Engineer: The target is a fibronectin type-III domain of the human receptor tyrosine kinase Tie-1, and the design is an 83-residue helical minibinder.

Target sequence: PPVPLAAPRLLTKQSRQLVVSPLVSFSGDGPISTVRLHYRPQDSTMDWSTIVVDPSENVTLMNLRPKTGYSVRVQLSRPGEGGEGAWGPPTLMTTDCPEP

Starting binder: SEVRRAVRIYEREARELLREARRNIRQGKRDNAQDLLNQVRADERAVREHIKSQGGKISKKDRARLIRVAREVARVDRELARH

The two are predicted to dock like this:
Amino acid sequence: PPVPLAAPRLLTKQSRQLVVSPLVSFSGDGPISTVRLHYRPQDSTMDWSTIVVDPSENVTLMNLRPKTGYSVRVQLSRPGEGGEGAWGPPTLMTTDCPEP
Amino acid sequence: SEVRRAVRIYEREARELLREARRNIRQGKRDNAQDLLNQVRADERAVREHIKSQGGKISKKDRARLIRVAREVARVDRELARH
Repeated sequence: PPVPLAAPRLLTKQSRQLVVSPLVSFSGDGPISTVRLHYRPQDSTMDWSTIVVDPSENVTLMNLRPKTGYSVRVQLSRPGEGGEGAWGPPTLMTTDCPEP
Repeated sequence: SEVRRAVRIYEREARELLREARRNIRQGKRDNAQDLLNQVRADERAVREHIKSQGGKISKKDRARLIRVAREVARVDRELARH
């Protein structure tokens, strides 16, 4: 199974949205068929919000709170049974201040 | 080896992120630079966890690579603090 060697990349930030590139460098064999992305406010005890994404696409996290840090991590999966890899490290991504 | 490859990938990607962080510092974009530093720190955790999962052994050359990146991170962090 694939092991992420990096955290997901922040491409663009706005006050209530984050655009993230979910496919990260990994150890182990590919190809990667699916990426699962977790996010939640930093220091939150909430369950993770989950998005399942195509590894070839960017993902937009929407309806976020402004000026708020979000912990974000990804899991890569190969096709077929037993293809799910381990979750990678979370990284902090912070939305912009509210726009006037 | 798996470890050597992982360390080389980390070094390359971390250095790219640090270059971008320094550009953002020069442009006065402190929040962006901090985000990039956070990314490098997260990537370091990932590579260290991978090394641990492979038995924890690392060559002197690969250790030196990690140390060099860590020094660069500290340098950029200090630059950011001055702004």

Where is the site?

Analyst: It spans the target's strand residues Arg9, Leu10, Lys13 and Thr91 to Thr94, plus loops around Leu5, Ser27 and Pro89. Binder helices 1 and 2 face it. All structures and outcomes here are computed rather than measured.

Engineer: With the starting design as the reference, what does D31E in helix 2 do?

Analyst: The modelled interface deteriorates sharply. Binder Asp31 only grazes target Lys13, yet the glutamate mutant cannot be placed reliably. That faint contact does not explain the loss.

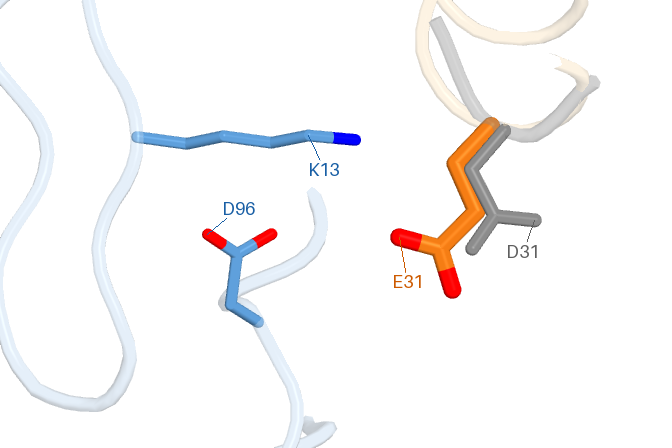
D31E is overlaid on the reference pose, with the old side chain gray, the new one orange, and target Lys13 and Asp96 blue. Dashes in these pictures mark polar contacts in a single prediction; the discussion ignores those that don't recur across predictions.

Engineer: And N38R, further along that helix?

Analyst: It is predicted to be strongly deleterious. Binder Asn38 brushes target Thr91 and Leu92, and with arginine no dependable pose emerges. These light contacts leave the cause unclear.

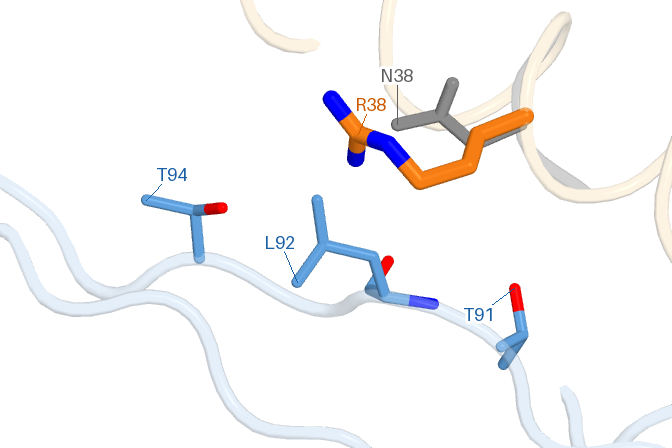
N38R is overlaid on the reference pose beside target Thr91, Leu92 and Thr94.

Engineer: What about E13R, N32E and A64I, one in each helix?

Analyst: The modelled interface deteriorates greatly, and the placement becomes uncertain. Binder Glu13 had a salt bridge to target Arg9 and a hydrogen bond to target Ser25. Binder Asn32 bonded to target Lys13, while Ala64 had no lasting contact. Repulsion between the arginines is plausible, but no mutation is isolated.

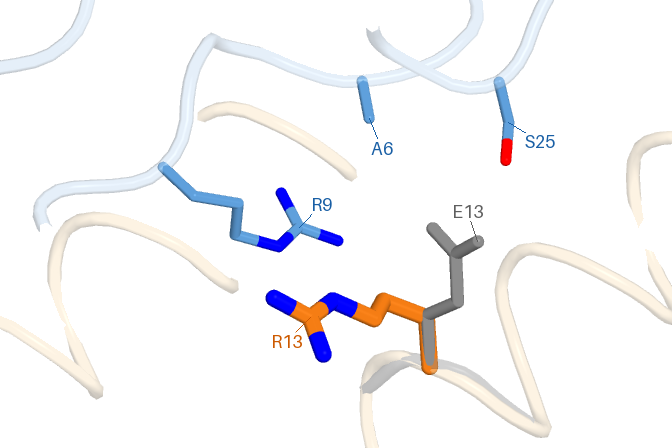
E13R is overlaid on the reference pose near target Ala6, Arg9 and Ser25.

Engineer: How does R45Q in helix 2 fare?

Analyst: It is predicted to be neutral and is not kept. Arginine's hydrogen bond to the target's Pro90 backbone gives way to a glancing touch on Pro89, and binder Asp43 loses its salt bridge to target Arg9. Both interactions seem dispensable here.

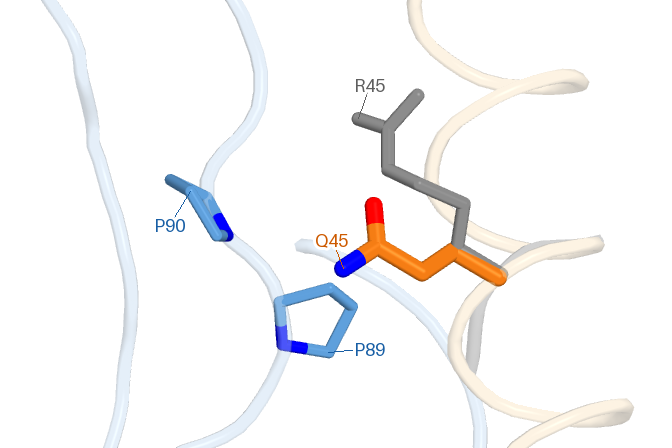
R45Q is shown with target Pro89 and Pro90.

Engineer: What about H50F, late in helix 2?

Analyst: The modelled interface improves, making this mutant the reference. Histidine lay against target Leu5, and phenylalanine covers both Leu5 and Ser27. A nonpolar ring probably suits the leucine better. The gain comes despite binder Glu13 and Asp43 losing their salt bridges to target Arg9.

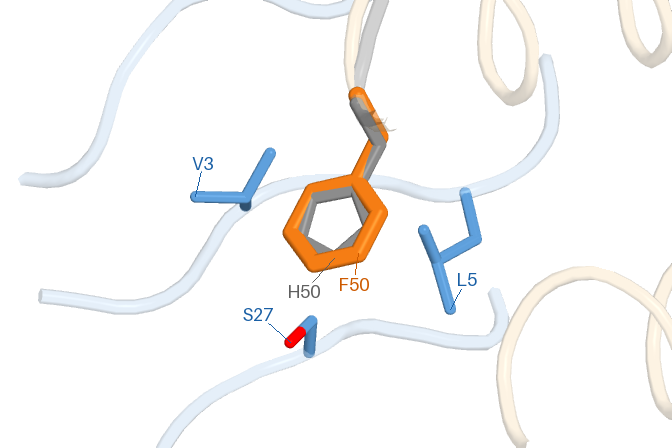
H50F is shown with target Val3, Leu5 and Ser27.

Engineer: And Q39N, in the middle of that helix?

Analyst: It is predicted to be beneficial and joins H50F in the reference. The shorter amide still rests on target Arg9 but gives up a hydrogen bond to the target's Ala7 backbone. Both Arg9 salt bridges return, and binder Asn38 settles against target Leu92. Shortening may leave the charged groups room to pair.

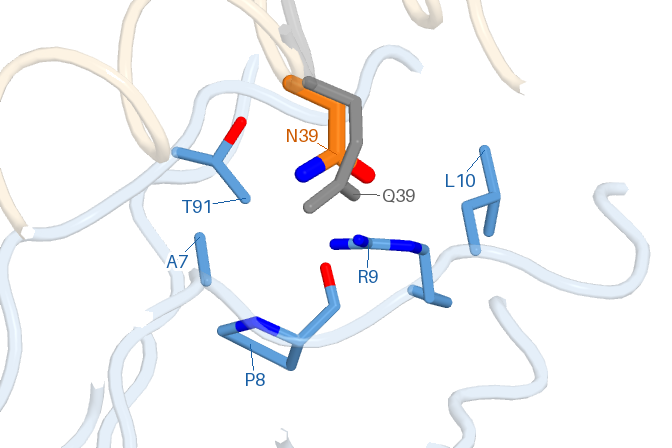
Q39N appears with target Ala7, Pro8, Arg9, Leu10 and Thr91.

Engineer: What happens with A42I, D43Y and A46I together in helix 2?

Analyst: The modelled interface deteriorates severely, with no trustworthy pose. Binder Ala42 lay against target Thr91, and binder Ala46 against target Leu5 and Pro89. Binder Asp43 engaged the target's Ala6, Ala7 backbone and Arg9. Added bulk may crowd this close-fitting face, though the mutations cannot be judged separately.

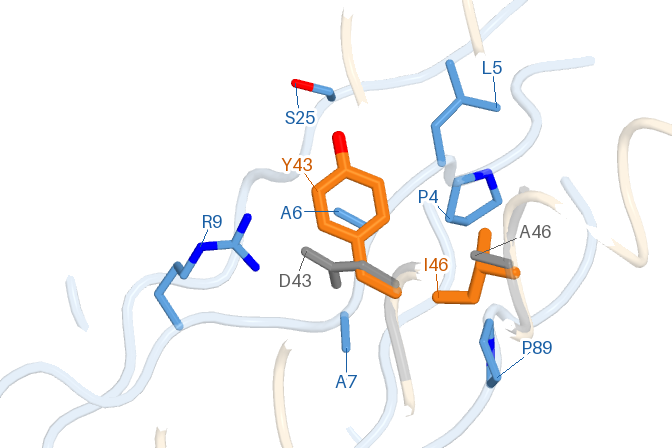
D43Y and A46I are overlaid on the reference pose near target Leu5, Ala6, Ala7, Arg9 and Pro89.

Engineer: What does R45Q do in the current reference?

Analyst: The modelled interface is essentially unchanged, so the reference stands. Glutamine exchanges the hydrogen bond to the target's Pro90 backbone for packing against Pro89, apparently an even trade.

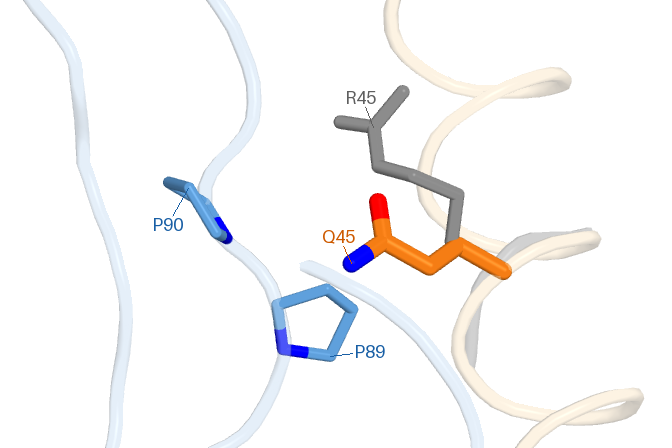
R45Q appears beside target Pro89 and Pro90.

Engineer: And E13N alone, in helix 1?

Analyst: That is predicted to be highly deleterious. Glutamate's links to target Arg9 and Ser25 give way to an uncertain placement. Asparagine lacks the charge and may be too short to reach these partners.

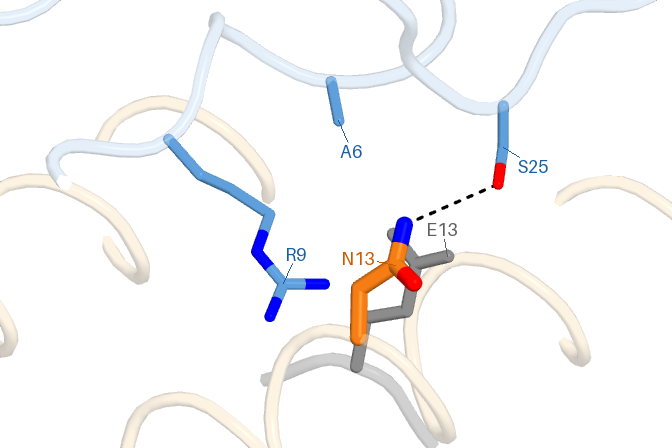
E13N is shown with target Ala6, Arg9 and Ser25.

Engineer: How about N39Y, D43F and R45F in helix 2?

Analyst: Together they are predicted to be neutral and are not carried forward. Binder Tyr39 touches target Ala7 as well as Arg9, but neither phenylalanine holds a contact, and binder Glu13 loses its salt bridge. Helix 1 trades hydrogen bonds to target Phe26 and Ser27 for ones to the Gly28 and Leu5 backbones, while binder Ile9 meets target Leu5. These gains may offset the losses.

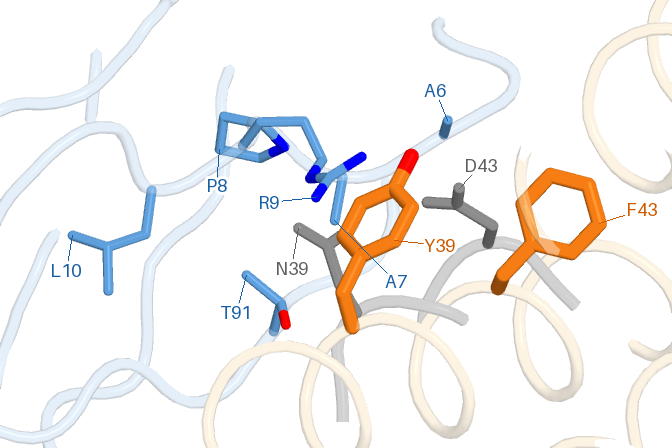
N39Y and D43F appear with target Ala6 through Leu10 and Thr91.

Engineer: What does E13H give?

Analyst: A large deterioration of the modelled interface, without a convincing pose. Histidine is mostly uncharged and differently shaped, so it probably cannot reproduce glutamate's pairing with target Arg9 and Ser25.

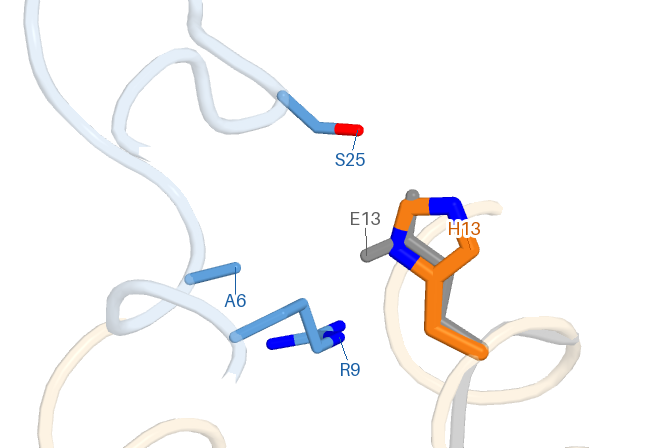
E13H is overlaid on the reference pose beside target Ala6, Arg9 and Ser25.

Engineer: And N38R in the current reference?

Analyst: Here it is predicted to be neutral, and the reference stays. Arginine rests against target Leu92 as asparagine did, although binder Asp35, Ala42 and Arg45 lose interactions with target Lys13, Thr91 and Pro90, respectively. Its effect evidently depends on the surrounding sequence.

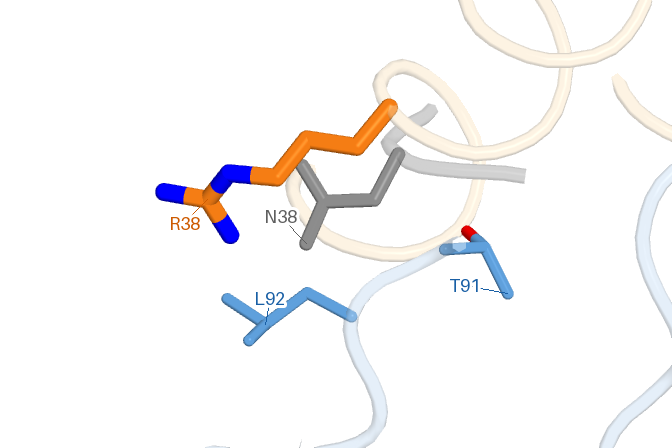
N38R is shown with target Thr91 and Leu92.

Engineer: What about L17W in helix 1?

Analyst: The modelled interface deteriorates markedly. Leucine lay against target Arg9, whereas the tryptophan mutant has no reliable placement. The large indole may crowd that arginine.

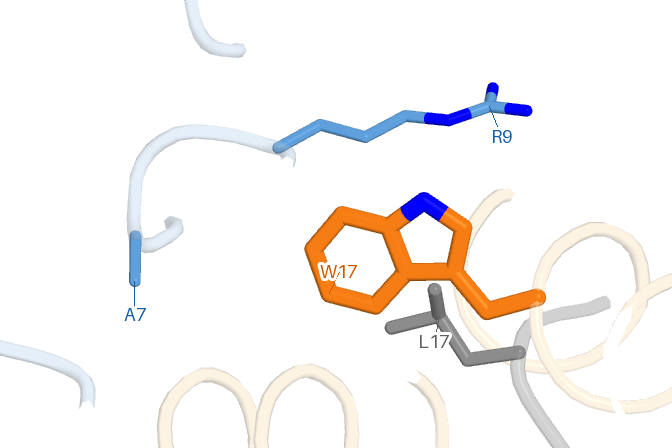
L17W appears beside target Ala7 and Arg9.

Engineer: How does F50P fare?

Analyst: It is predicted to be strongly deleterious. Phenylalanine covered target Leu5 and Ser27, but proline scarcely reaches Leu5 and may distort helix 2. Interactions with target Lys13, Thr91 and Leu92 also go, and new ones with Ser25 and Lys67 do not compensate.

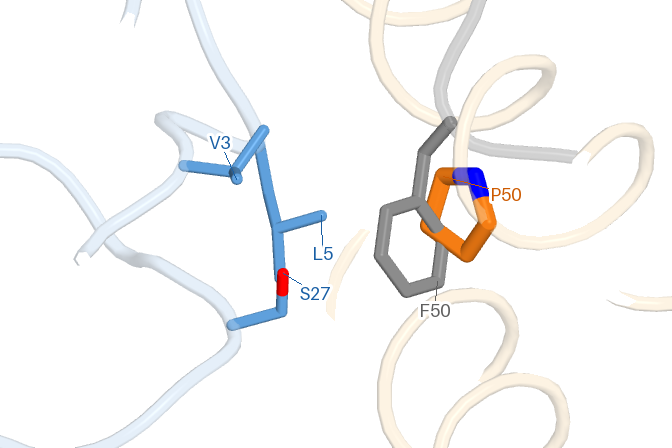
F50P is shown with target Val3, Leu5 and Ser27.

Engineer: And A42F by itself?

Analyst: The modelled interface deteriorates steeply. Alanine touched target Thr91, and phenylalanine adds target Gln42, Ser71, Pro90 and Leu92. However, binder Glu13, Leu17 and Asn32 lose their holds on target Ser25, Arg9 and Lys13, respectively. The ring seems to gain local packing at the expense of the wider fit.

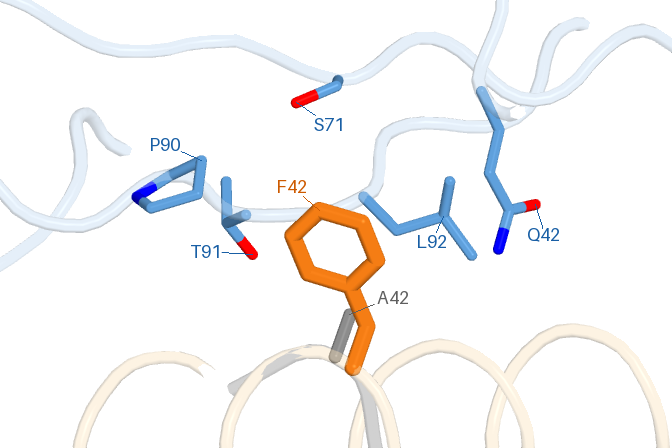
A42F appears with target Gln42, Ser71 and Pro90 through Leu92, with the old binder overlaid on the new pose.

Engineer: What about A46F, one turn along?

Analyst: It is predicted to be highly deleterious. Alanine fitted against target Leu5 and Pro89, while phenylalanine meets Gly88 and Pro89 and the binder shifts. Binder Ile9 and Asp35 gain packing, but Glu13 and Leu17 lose their interactions around target Arg9 and Ser25. The original space is probably too tight for a ring.

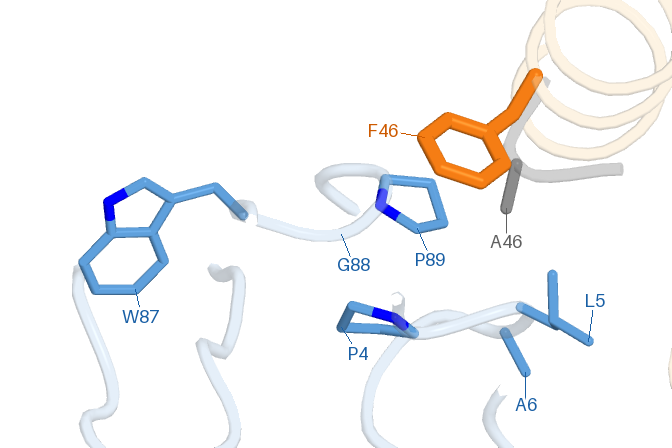
A46F is shown with target Pro4 through Ala6 and Trp87 through Pro89.

Engineer: What do Y10F in helix 1 and D31S and R45Q in helix 2 do together?

Analyst: The modelled interface improves, and this mutant becomes the reference. Binder Ser31 hydrogen-bonds to target Lys13, which aspartate only grazed, while binder Asn32 releases that lysine. Binder Asn38 switches from packing against target Leu92 to bonding with its backbone. Binder position 10 has no stable contact before or after, and Gln45 loses arginine's bond to target Pro90. Serine's small hydroxyl is a plausible contributor, but its effect is not isolated.

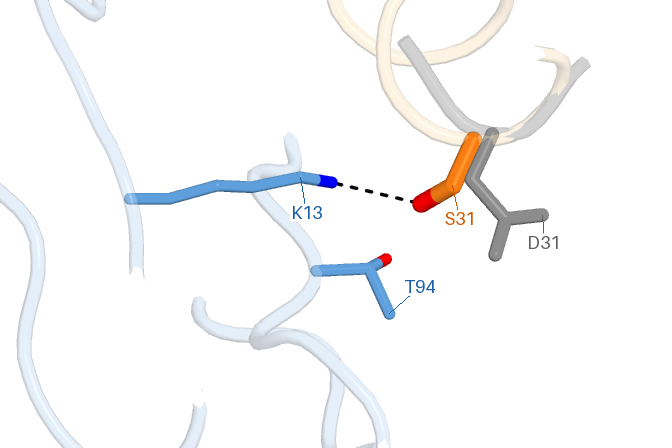
D31S is shown with target Lys13 and Thr94.

Engineer: Which design is best overall?

Analyst: That mutant, carrying Y10F, D31S, Q39N, R45Q and H50F. Its interface is confidently modelled and greatly improved over the start.

Final binder: SEVRRAVRIFEREARELLREARRNIRQGKRSNAQDLLNNVRADEQAVREFIKSQGGKISKKDRARLIRVAREVARVDRELARH

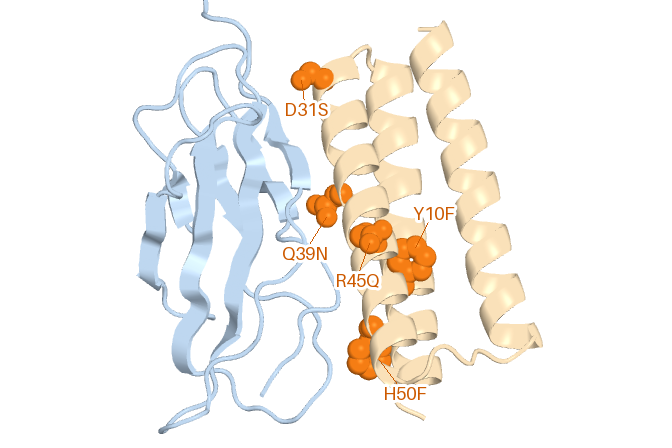
The final complex shows the target in pale blue and the binder in pale orange, with side chains that differ from the start as orange spheres.

Engineer: So what does this target want from a binder?

Analyst: The predictions favor phenylalanine at binder position 50 against target Leu5 and Ser27, with small alanines at 42 and 46 against target Thr91, Pro89 and Leu5. Around target Arg9, they favor the binder's acidic Glu13, aliphatic Leu17 and short amide Asn39. Binder Asp43 also pairs with that arginine, though it is replaceable in one combination. Along the strands, the best model uses polar side chains: binder Ser31 and Asp35 engage target Lys13, and binder Asn38 bonds to the target's Leu92 backbone.

Binder position 45 appears tolerant, while arginine at 38 depends on context. The predictions disfavor replacing Glu13, lengthening Asp31 to glutamate, placing aromatic rings at 17, 42 or 46, and putting proline at 50.